Redesigning a minibinder for a DUF4364 domain-containing protein

The binder covered a largely helical surface of a DUF4364 domain-containing protein from Eubacteriales, where aromatic and aliphatic side chains lay among acidic and polar ones.

Target sequence: MTELFNTPFETSLRVLLTLRVFGEDMTLDKIAAADFITIYARDFGIAAYNLNGNNGFSFSEATSKRTLVGKALKQLVLNRLVTATQNRSGFTYEITAQGAQVCDELTSDYTEEYIALSQTVYKYLHGKSEIVILSEINKKAICGKEE

Starting binder, 64 residues: DALKLLLKFLEPYYIIFKKKEKGEKFSKEEEELYKRFMLFFPKGSKKIEKIFKELYKEFKEEEQ

Predicted complex (target, then binder):
């Protein structure tokens, strides 16, 4: 079993919420980065707290989250909550109407906090290339091992 | 209907909720999974309870 807050069920729900908030086609890497930054928004300097606690993250955690996002996207596509589009450079993913309906039915305080943080992350990522975003995550994972 | 499909994807939560309904003890892992599930879904939701009853019934039918 992976870490409890990184289970496939949680990852599937967070990926769906990310796609709902961003409202655009997204690559797996961008989805994973957005979700990761949302969870650790304090560590990235864009919020007052980390959603799952103020522990720092590790490089190992950042790497395994990408794998979980890939598995989550596959299941969301199979259940028709997300649509995958194949491009020359790979796949992009977009939420379906059914996926949006599921998001609208998630009304817990935790879900509302995730959505609010995700909206802030959307603004934070504006104008940054995917390469820059991934580099920032890697830097913080290496330097912030104890912080 | 879309929520039921998502919750069916998220096994074994309908089994865990059945254990709680019966008053059975949770393992440490089951207790944490229950806590994490409750972060996303409101307590006392009749809609969630109905969905879990349906999923558990389907689970029992598949075992046959």
């Amino acid at each position: 079993m992976t870490e409890l807050f990184n289970t496939p069920f949680e990852t599937s729900l967070r990926v769906l919420l990310t796609l709902r908030v961003f409202g655009e086609d997204m690559t797996l890497d961008k989805i994973a980065a957005a979700d990761f930054i949302t969870i650790y928004a304090r560590d990235f300097g864009i919020a007052a707290y980390n959603l799952n606690g103020n522990n720092g993250f590790s490089f190992s955690e950042a790497t395994s989250k990408r794998t979980l996002v890939g598995k989550a996207l596959k299941q969301l596509v199979l259940n028709r909550l997300v649509t995958a589009t194949q491009n020359r450079s790979g796949f992009t993913y977009e939420i379906t109407a059914q996926g949006a309906q599921v998001c609208d039915e998630l009304t817990s305080d935790y879900t509302e906090e995730y959505i609010a943080l995700s909206q802030t992350v959307y603004k934070y990522l504006h104008g940054k290339s995917e390469i820059v975003i991934l580099s920032e995550i890697n830097k913080k994972a290496i330097c912030g091992k104890e912080e | 209907d879309a929520l039921k499909l998502l919750l069916k994807f998220l096994e074994p939560y309908y089994i865990i909720f059945k254990k709680k309904e019966k008053g059975e003890k949770f393992s440490k892992e089951e207790e944490e999974l229950y806590k994490r599930f409750m972060l996303f879904f409101p307590k006392g939701s009749k809609k969630i309870e109905k969905i879990f009853k349906e999923l558990y019934k389907e689970f029992k039918e598949e075992e046959q």

All structures and outcomes here were predicted, and none was measured. Each mutant was made from the best design so far and compared with it. Changed residues always belong to the binder.

The first mutant combined Ala2 to Pro, Leu3 to Lys and Phe37 to Tyr. Ala2 had grazed target Gln98 and Val102, Leu3 lay against target Glu105, and Phe37 against target Phe9. The modelled interface deteriorated sharply. No reliable placement emerged, leaving the responsible change unknown.

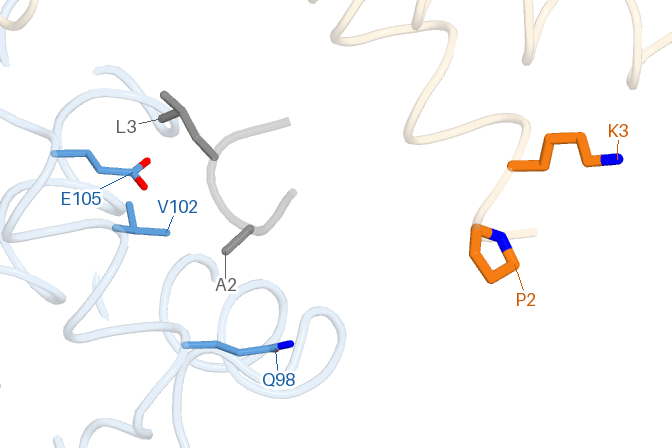
Ala2 to Pro and Leu3 to Lys, overlaid on the earlier pose near target Gln98, Val102 and Glu105, with old side chains gray, new ones orange and target residues blue. Dashes in these pictures mark polar contacts in a single prediction; the discussion ignores those that don't recur across predictions.

Next came Lys4 to Phe, Phe9 to Gln and Lys47 to Val. Lys4 had no stable partner, binder Phe9 brushed target Gln75 and Asn79, and Lys47 formed a salt bridge with target Glu105. Predicted binding was about the same, and the changes were dropped. Gln9 hydrogen-bonded to target Ser12 and the backbone of target Phe9, while binder Ala2 gained contacts, perhaps offsetting the lost bridge.

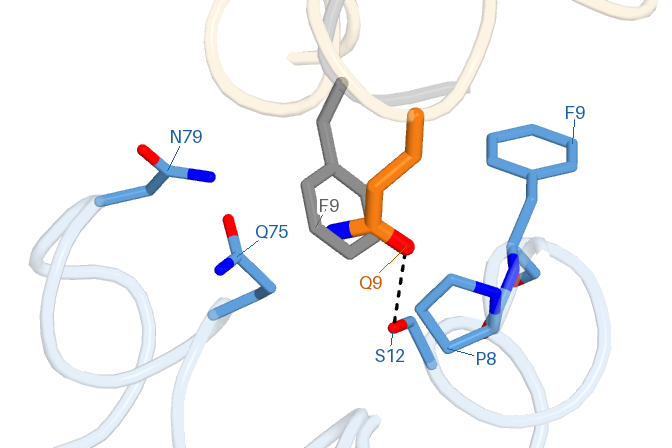
Phe9 to Gln beside target Phe9, Ser12 and Gln75.

Leu10 to Ile, Leu33 to Ala and Arg36 to Ala followed. Leu10 had touched target Phe9, Leu33 had no steady contact, and Arg36 made a salt bridge to target Glu10 and a hydrogen bond to target Tyr110. The mutant was predicted to bind worse and could not be placed reliably. Alanine can make neither polar interaction, which may have contributed.

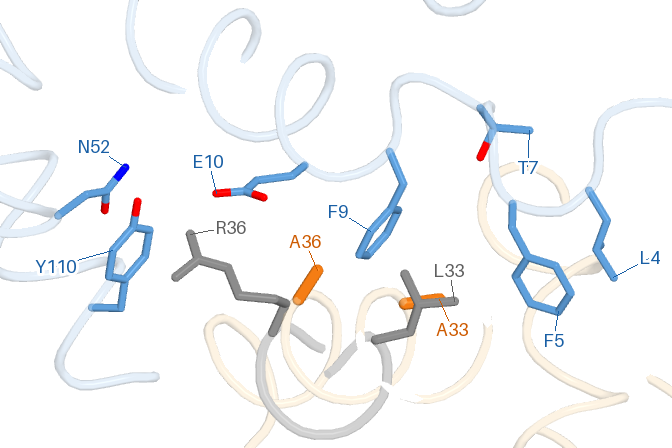
Arg36 to Ala and Leu33 to Ala near target Glu10 and Tyr110.

Another mutant joined Leu33 to Tyr, Arg36 to Leu and Leu39 to Phe. Like Arg36, Leu39 had contacted target Tyr110, and its backbone hydrogen-bonded to target Ser108. The set was predicted to destabilize the complex greatly. The pose was uncertain, but disturbing both partners of that tyrosine was a plausible cause.

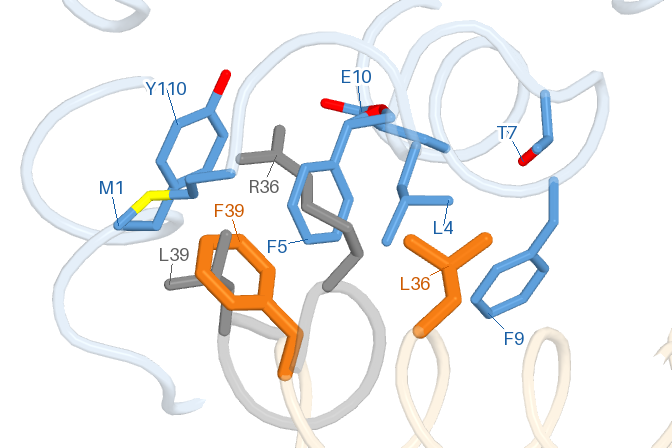
Arg36 to Leu and Leu39 to Phe near target Glu10 and Tyr110.

Arg36 to Ser and Leu39 to Trp altered the same pair, alongside Glu32 to Val at a position with no lasting contact. Predicted binding was far worse, without a dependable pose. Serine probably could not reach target Glu10, and tryptophan may have been too bulky.

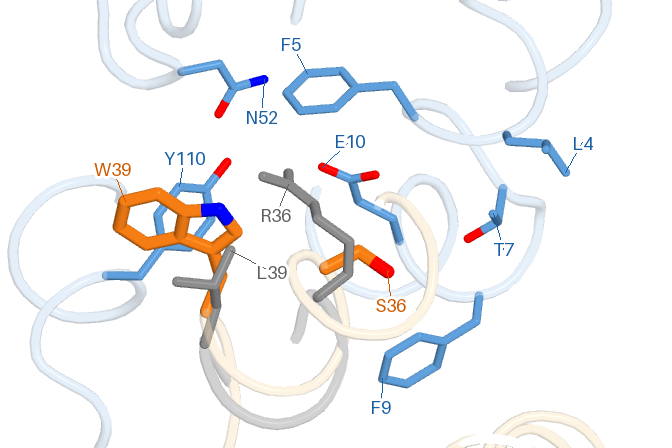
Arg36 to Ser and Leu39 to Trp near target Glu10 and Tyr110.

Leu3 to Arg and Leu39 to Phe, beside target Glu105 and Tyr110 respectively, came with Phe40 to Val. Phe40 had nestled among target Phe9, Glu10, Leu13 and Tyr110. The modelled interface deteriorated severely and lost its defined position. Valine may have left a cavity where the ring had been.

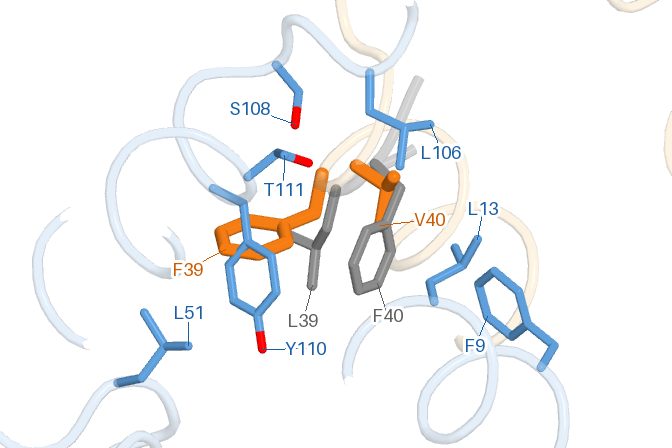
Phe40 to Val and Leu39 to Phe, overlaid on the earlier pose near target Phe9, Leu13 and Tyr110.

Leu10 to Trp, Arg36 to Val and Lys47 to Tyr replaced a contact with target Phe9 and the salt bridges to target Glu10 and Glu105. The modelled interface held about level, and nothing was carried forward. In a shifted pose, Trp10 reached target Phe9 and Val102, Val36 rested on target Glu10, and Tyr47 met target Gln101 and Glu105. Added aromatic contact may have compensated for the missing charge pairs.

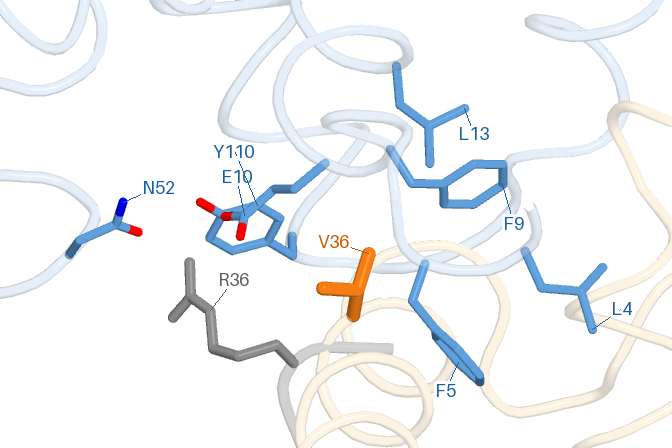
Arg36 to Val near target Glu10 and Tyr110.

Leu6 to Tyr was paired with Leu39 to Ile. Leu6 had sat among target Leu13, Leu81 and Val102, and Leu39 against target Tyr110. The pair was predicted to destabilize the complex, and placement became doubtful. A rigid ring with a hydroxyl may have suited that aliphatic patch poorly.

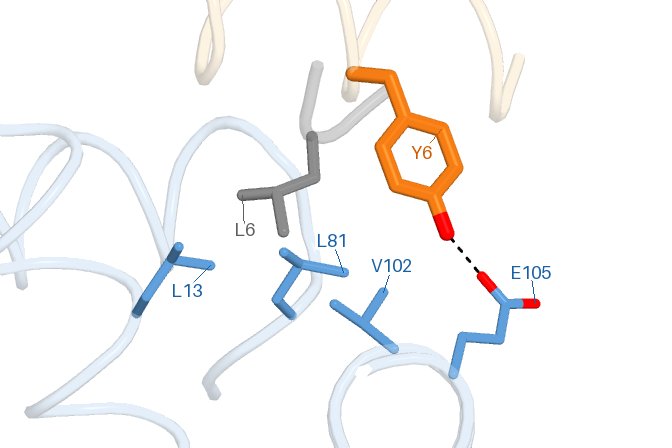
Leu6 to Tyr among target Leu13, Leu81 and Val102.

Asp1 to Ser and Glu11 to Ile altered residues without steady contacts, while Lys47 to Val removed the bridge to target Glu105. The modelled interface improved, making this the best design so far. The pose shifted and Ser1 brushed target Glu105, though Ile11 and Val47 had no stable partners. Binder Ala2 settled against target Gln101 and Val102 and made a backbone hydrogen bond to target Glu105, as in the earlier Val47 mutant. Removing acidic Asp1 may have eased repulsion from that glutamate.

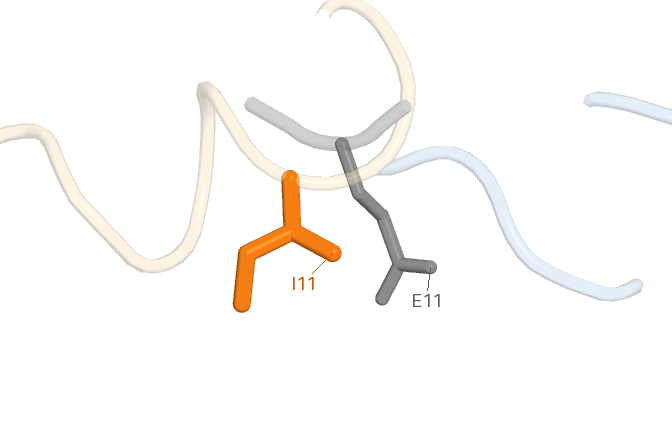
Glu11 to Ile, with no target residue close enough to draw.

On that new base, Glu30 to Ser accompanied Phe41 to Leu. Glu30 had no regular partner, whereas Phe41 contacted target Phe9, Leu13 and Leu106. The mutant was predicted to bind much worse, with no trustworthy pose. Leucine probably filled this hydrophobic site less fully, although an effect of Ser30 could not be excluded.

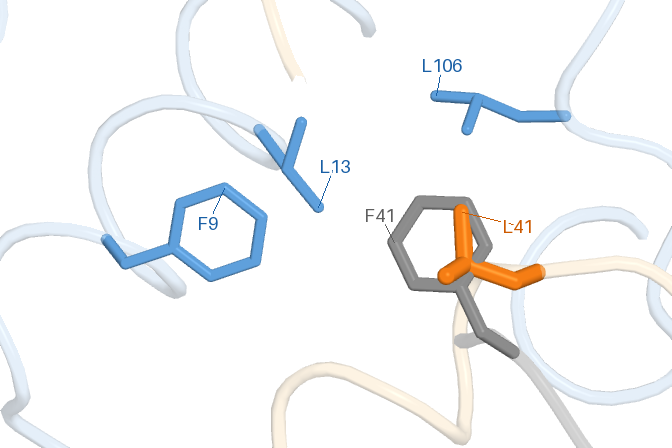
Phe41 to Leu near target Phe9, Leu13 and Leu106.

Ser1 to Gly and Leu3 to Ile, both beside target Glu105, were combined with Leu39 to Ile, beside target Tyr110. The modelled interface deteriorated markedly, and its geometry was unresolved. Isoleucine branches closer to the backbone than leucine, which may have hurt either helix or its fit.

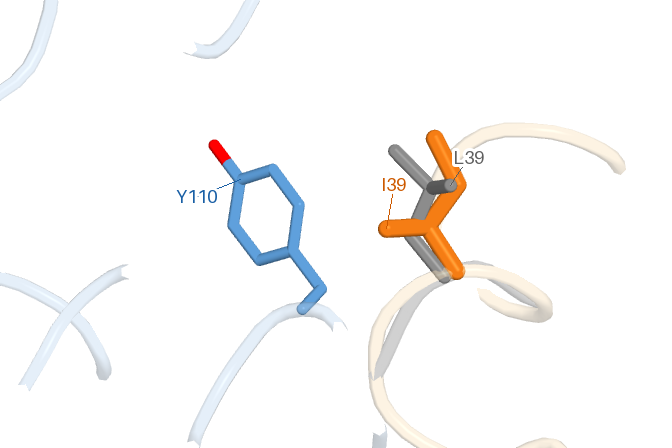
Leu39 to Ile beside target Tyr110.

Glu29 to Trp, Arg36 to Tyr and Leu39 to Ile were tried together. Glu29 had skimmed target Thr2, Arg36 now bonded to target Asn52 as well as Glu10 and Tyr110, and Leu39 still leaned on that tyrosine. Predicted binding was far worse. No credible pose remained, as in each earlier mutant that altered both positions 36 and 39.

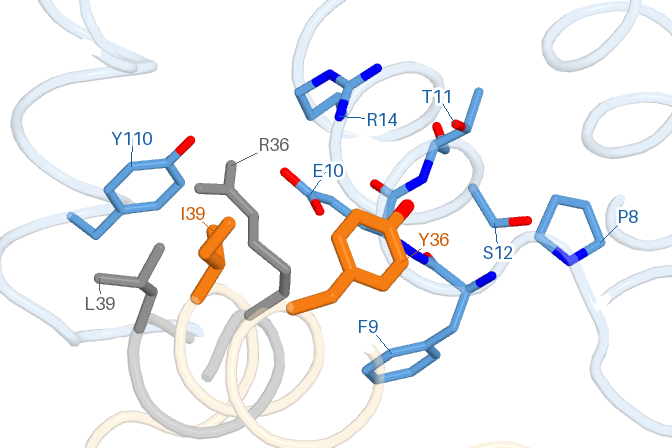
Arg36 to Tyr and Leu39 to Ile, overlaid on the earlier pose near target Glu10 and Tyr110.

Leu6 to Val came with Pro12 to Leu and Leu33 to Tyr. Leu6 had rested on target Leu13 and Val102, while Pro12 and Leu33 lightly touched target Thr7 and Asn6 respectively. The changes were predicted to destabilize the complex strongly, leaving placement uncertain. Valine may have been too short for the patch.

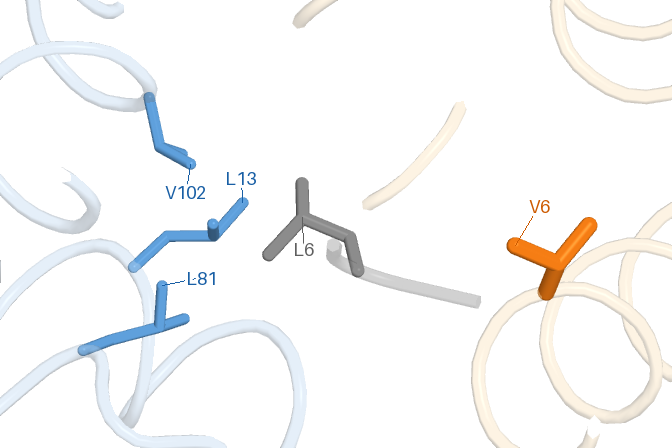
Leu6 to Val, overlaid on the earlier pose near target Leu13, Leu81 and Val102.

Ala2 to Arg, Leu5 to Met and Leu10 to Asn followed. Ala2 had engaged target Gln101, Val102 and Glu105, Leu5 target Leu81 and Gln98, and Leu10 target Phe9. The mutant was predicted to bind worse. The binder shifted, bringing Arg2 near target Arg80, where like charges probably repelled. Met5 only grazed target Asn79, though Asn10 still touched target Phe9.

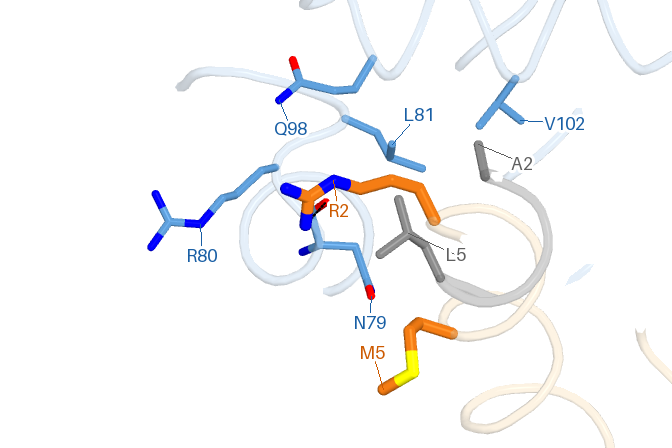
Ala2 to Arg and Leu5 to Met near target Arg80, Leu81 and Gln98, with the old binder overlaid on the new pose.

Leu6 to Met was paired with Phe9 to Gln. Leu6 had touched target Leu13 and Val102, and binder Phe9 had met target Phe9, Ser12 and Gln75. The pair was predicted to stabilize the complex and became the best design so far. Met6 spanned target Phe9, Leu13 and Leu81, Gln9 lay against target Phe9, and binder Leu3 gained a backbone hydrogen bond to target Glu105. Flexible methionine may have fitted the patch better, but neither change was tested alone.

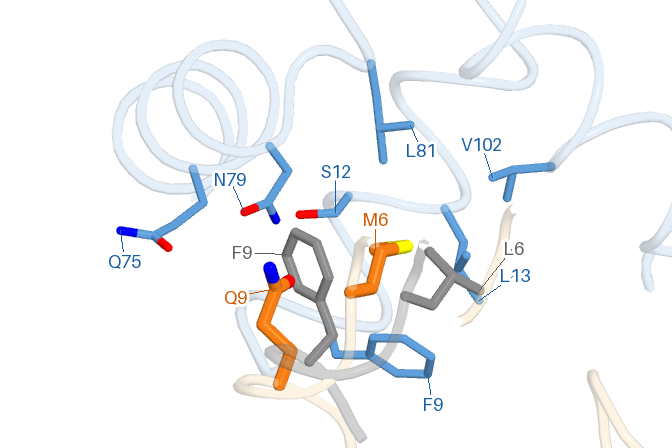
Leu6 to Met and Phe9 to Gln near target Phe9, Leu13 and Leu81.

From there came Ser1 to Asp, Gln9 to Leu and Leu33 to Ala. Ser1 had hydrogen-bonded to target Glu105, Gln9 touched target Phe9, and Leu33 now lay on target Phe5 and Thr7. The modelled interface deteriorated greatly. Asp1 and Ala33 held no steady contacts, Leu9 merely brushed target Ser12, Gln75 and Asn79, and binder Leu3 lost its backbone bond. Charge repulsion and lost packing could both have contributed.

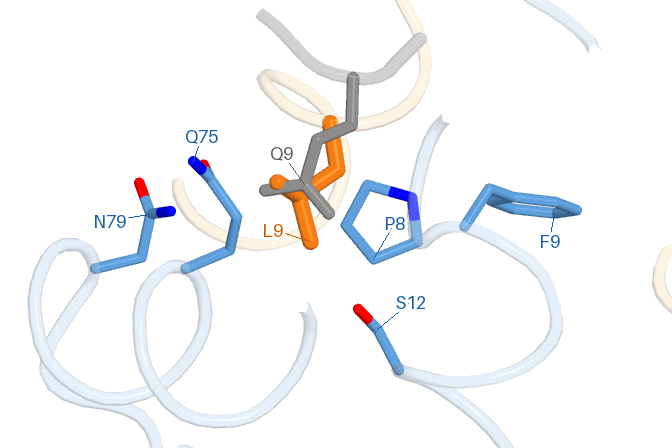
Gln9 to Leu near target Ser12, Gln75 and Asn79.

Leu10 to Thr and Pro42 to Asn altered residues resting on target Phe9 and Ser108 respectively. The mutant was predicted to bind far worse. Thr10 kept its contact and made a backbone hydrogen bond to target Thr7, while Asn42 bonded to the backbone of target Thr107. However, the pose shifted, and binder Ser1 and Ala2 lost contacts around target Gln101, Val102 and Glu105, which may have outweighed the gains.

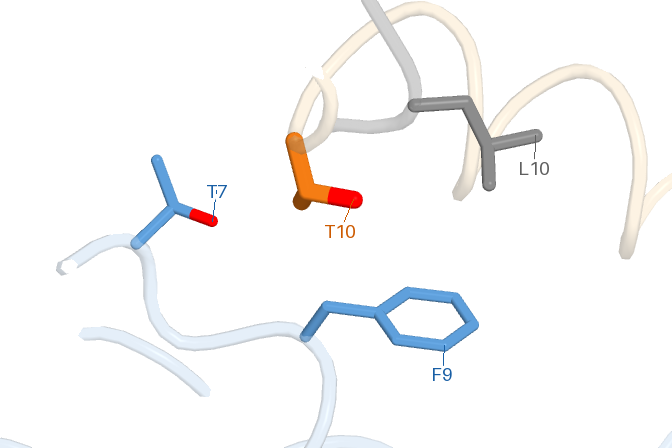
Leu10 to Thr near target Thr7 and Phe9, with the old binder overlaid on the new pose.

Leu33 to Met, over target Phe5 and Thr7, was combined with Arg36 to Glu, at the residue bonding to target Glu10, Asn52 and Tyr110. The pair was predicted to destabilize the complex severely, and no convincing pose emerged. An acid facing target Glu10 probably turned attraction into repulsion.

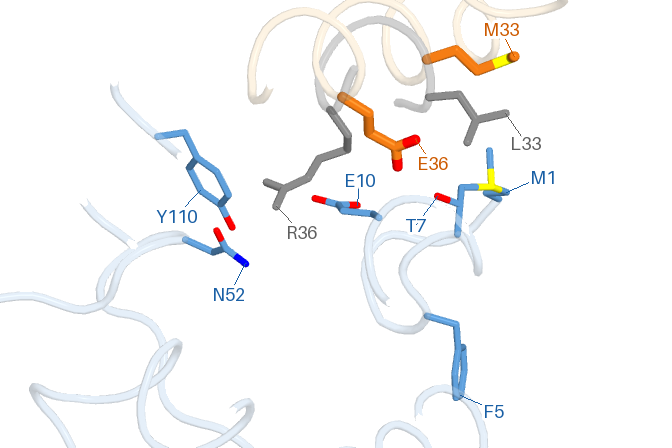
Arg36 to Glu and Leu33 to Met near target Phe5, Glu10 and Tyr110.

The best design overall carried Asp1 to Ser, Leu6 to Met, Phe9 to Gln, Glu11 to Ile and Lys47 to Val. It was predicted to bind far better than the start, with a confidently modelled interface.

Final binder: SALKLMLKQLIPYYIIFKKKEKGEKFSKEEEELYKRFMLFFPKGSKVIEKIFKELYKEFKEEEQ

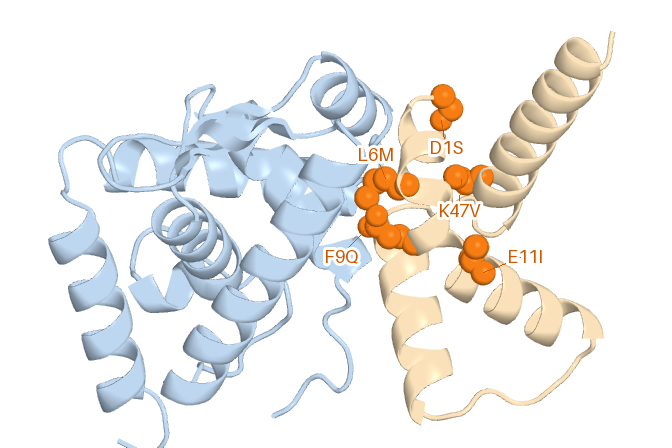
The final complex, with the target pale blue, the binder pale orange and side chains that differ from the start as orange spheres.

Because changes always came in groups, the preferences at each position were inferences. The predictions favored hydrophobic cover over target Phe9 and Leu13, supplied by binder Met6, Leu10, Tyr13, Phe37, Phe40 and Phe41, with glutamine accommodated at binder position 9. Around target Glu10 and Tyr110 they favored binder Arg36 and Leu39. Arginine was replaced without loss only by valine, alongside new aromatic residues, and every mutant replacing Leu39 fared worse. Near target Glu105 they favored small, uncharged binder residues at positions 1 and 2, followed by Leu3, while the salt bridge from binder Lys47 was dispensable. They weighed against acids at binder positions 1 and 36, arginine at 2, valine or tyrosine at 6, and smaller side chains at 10, 40 and 41.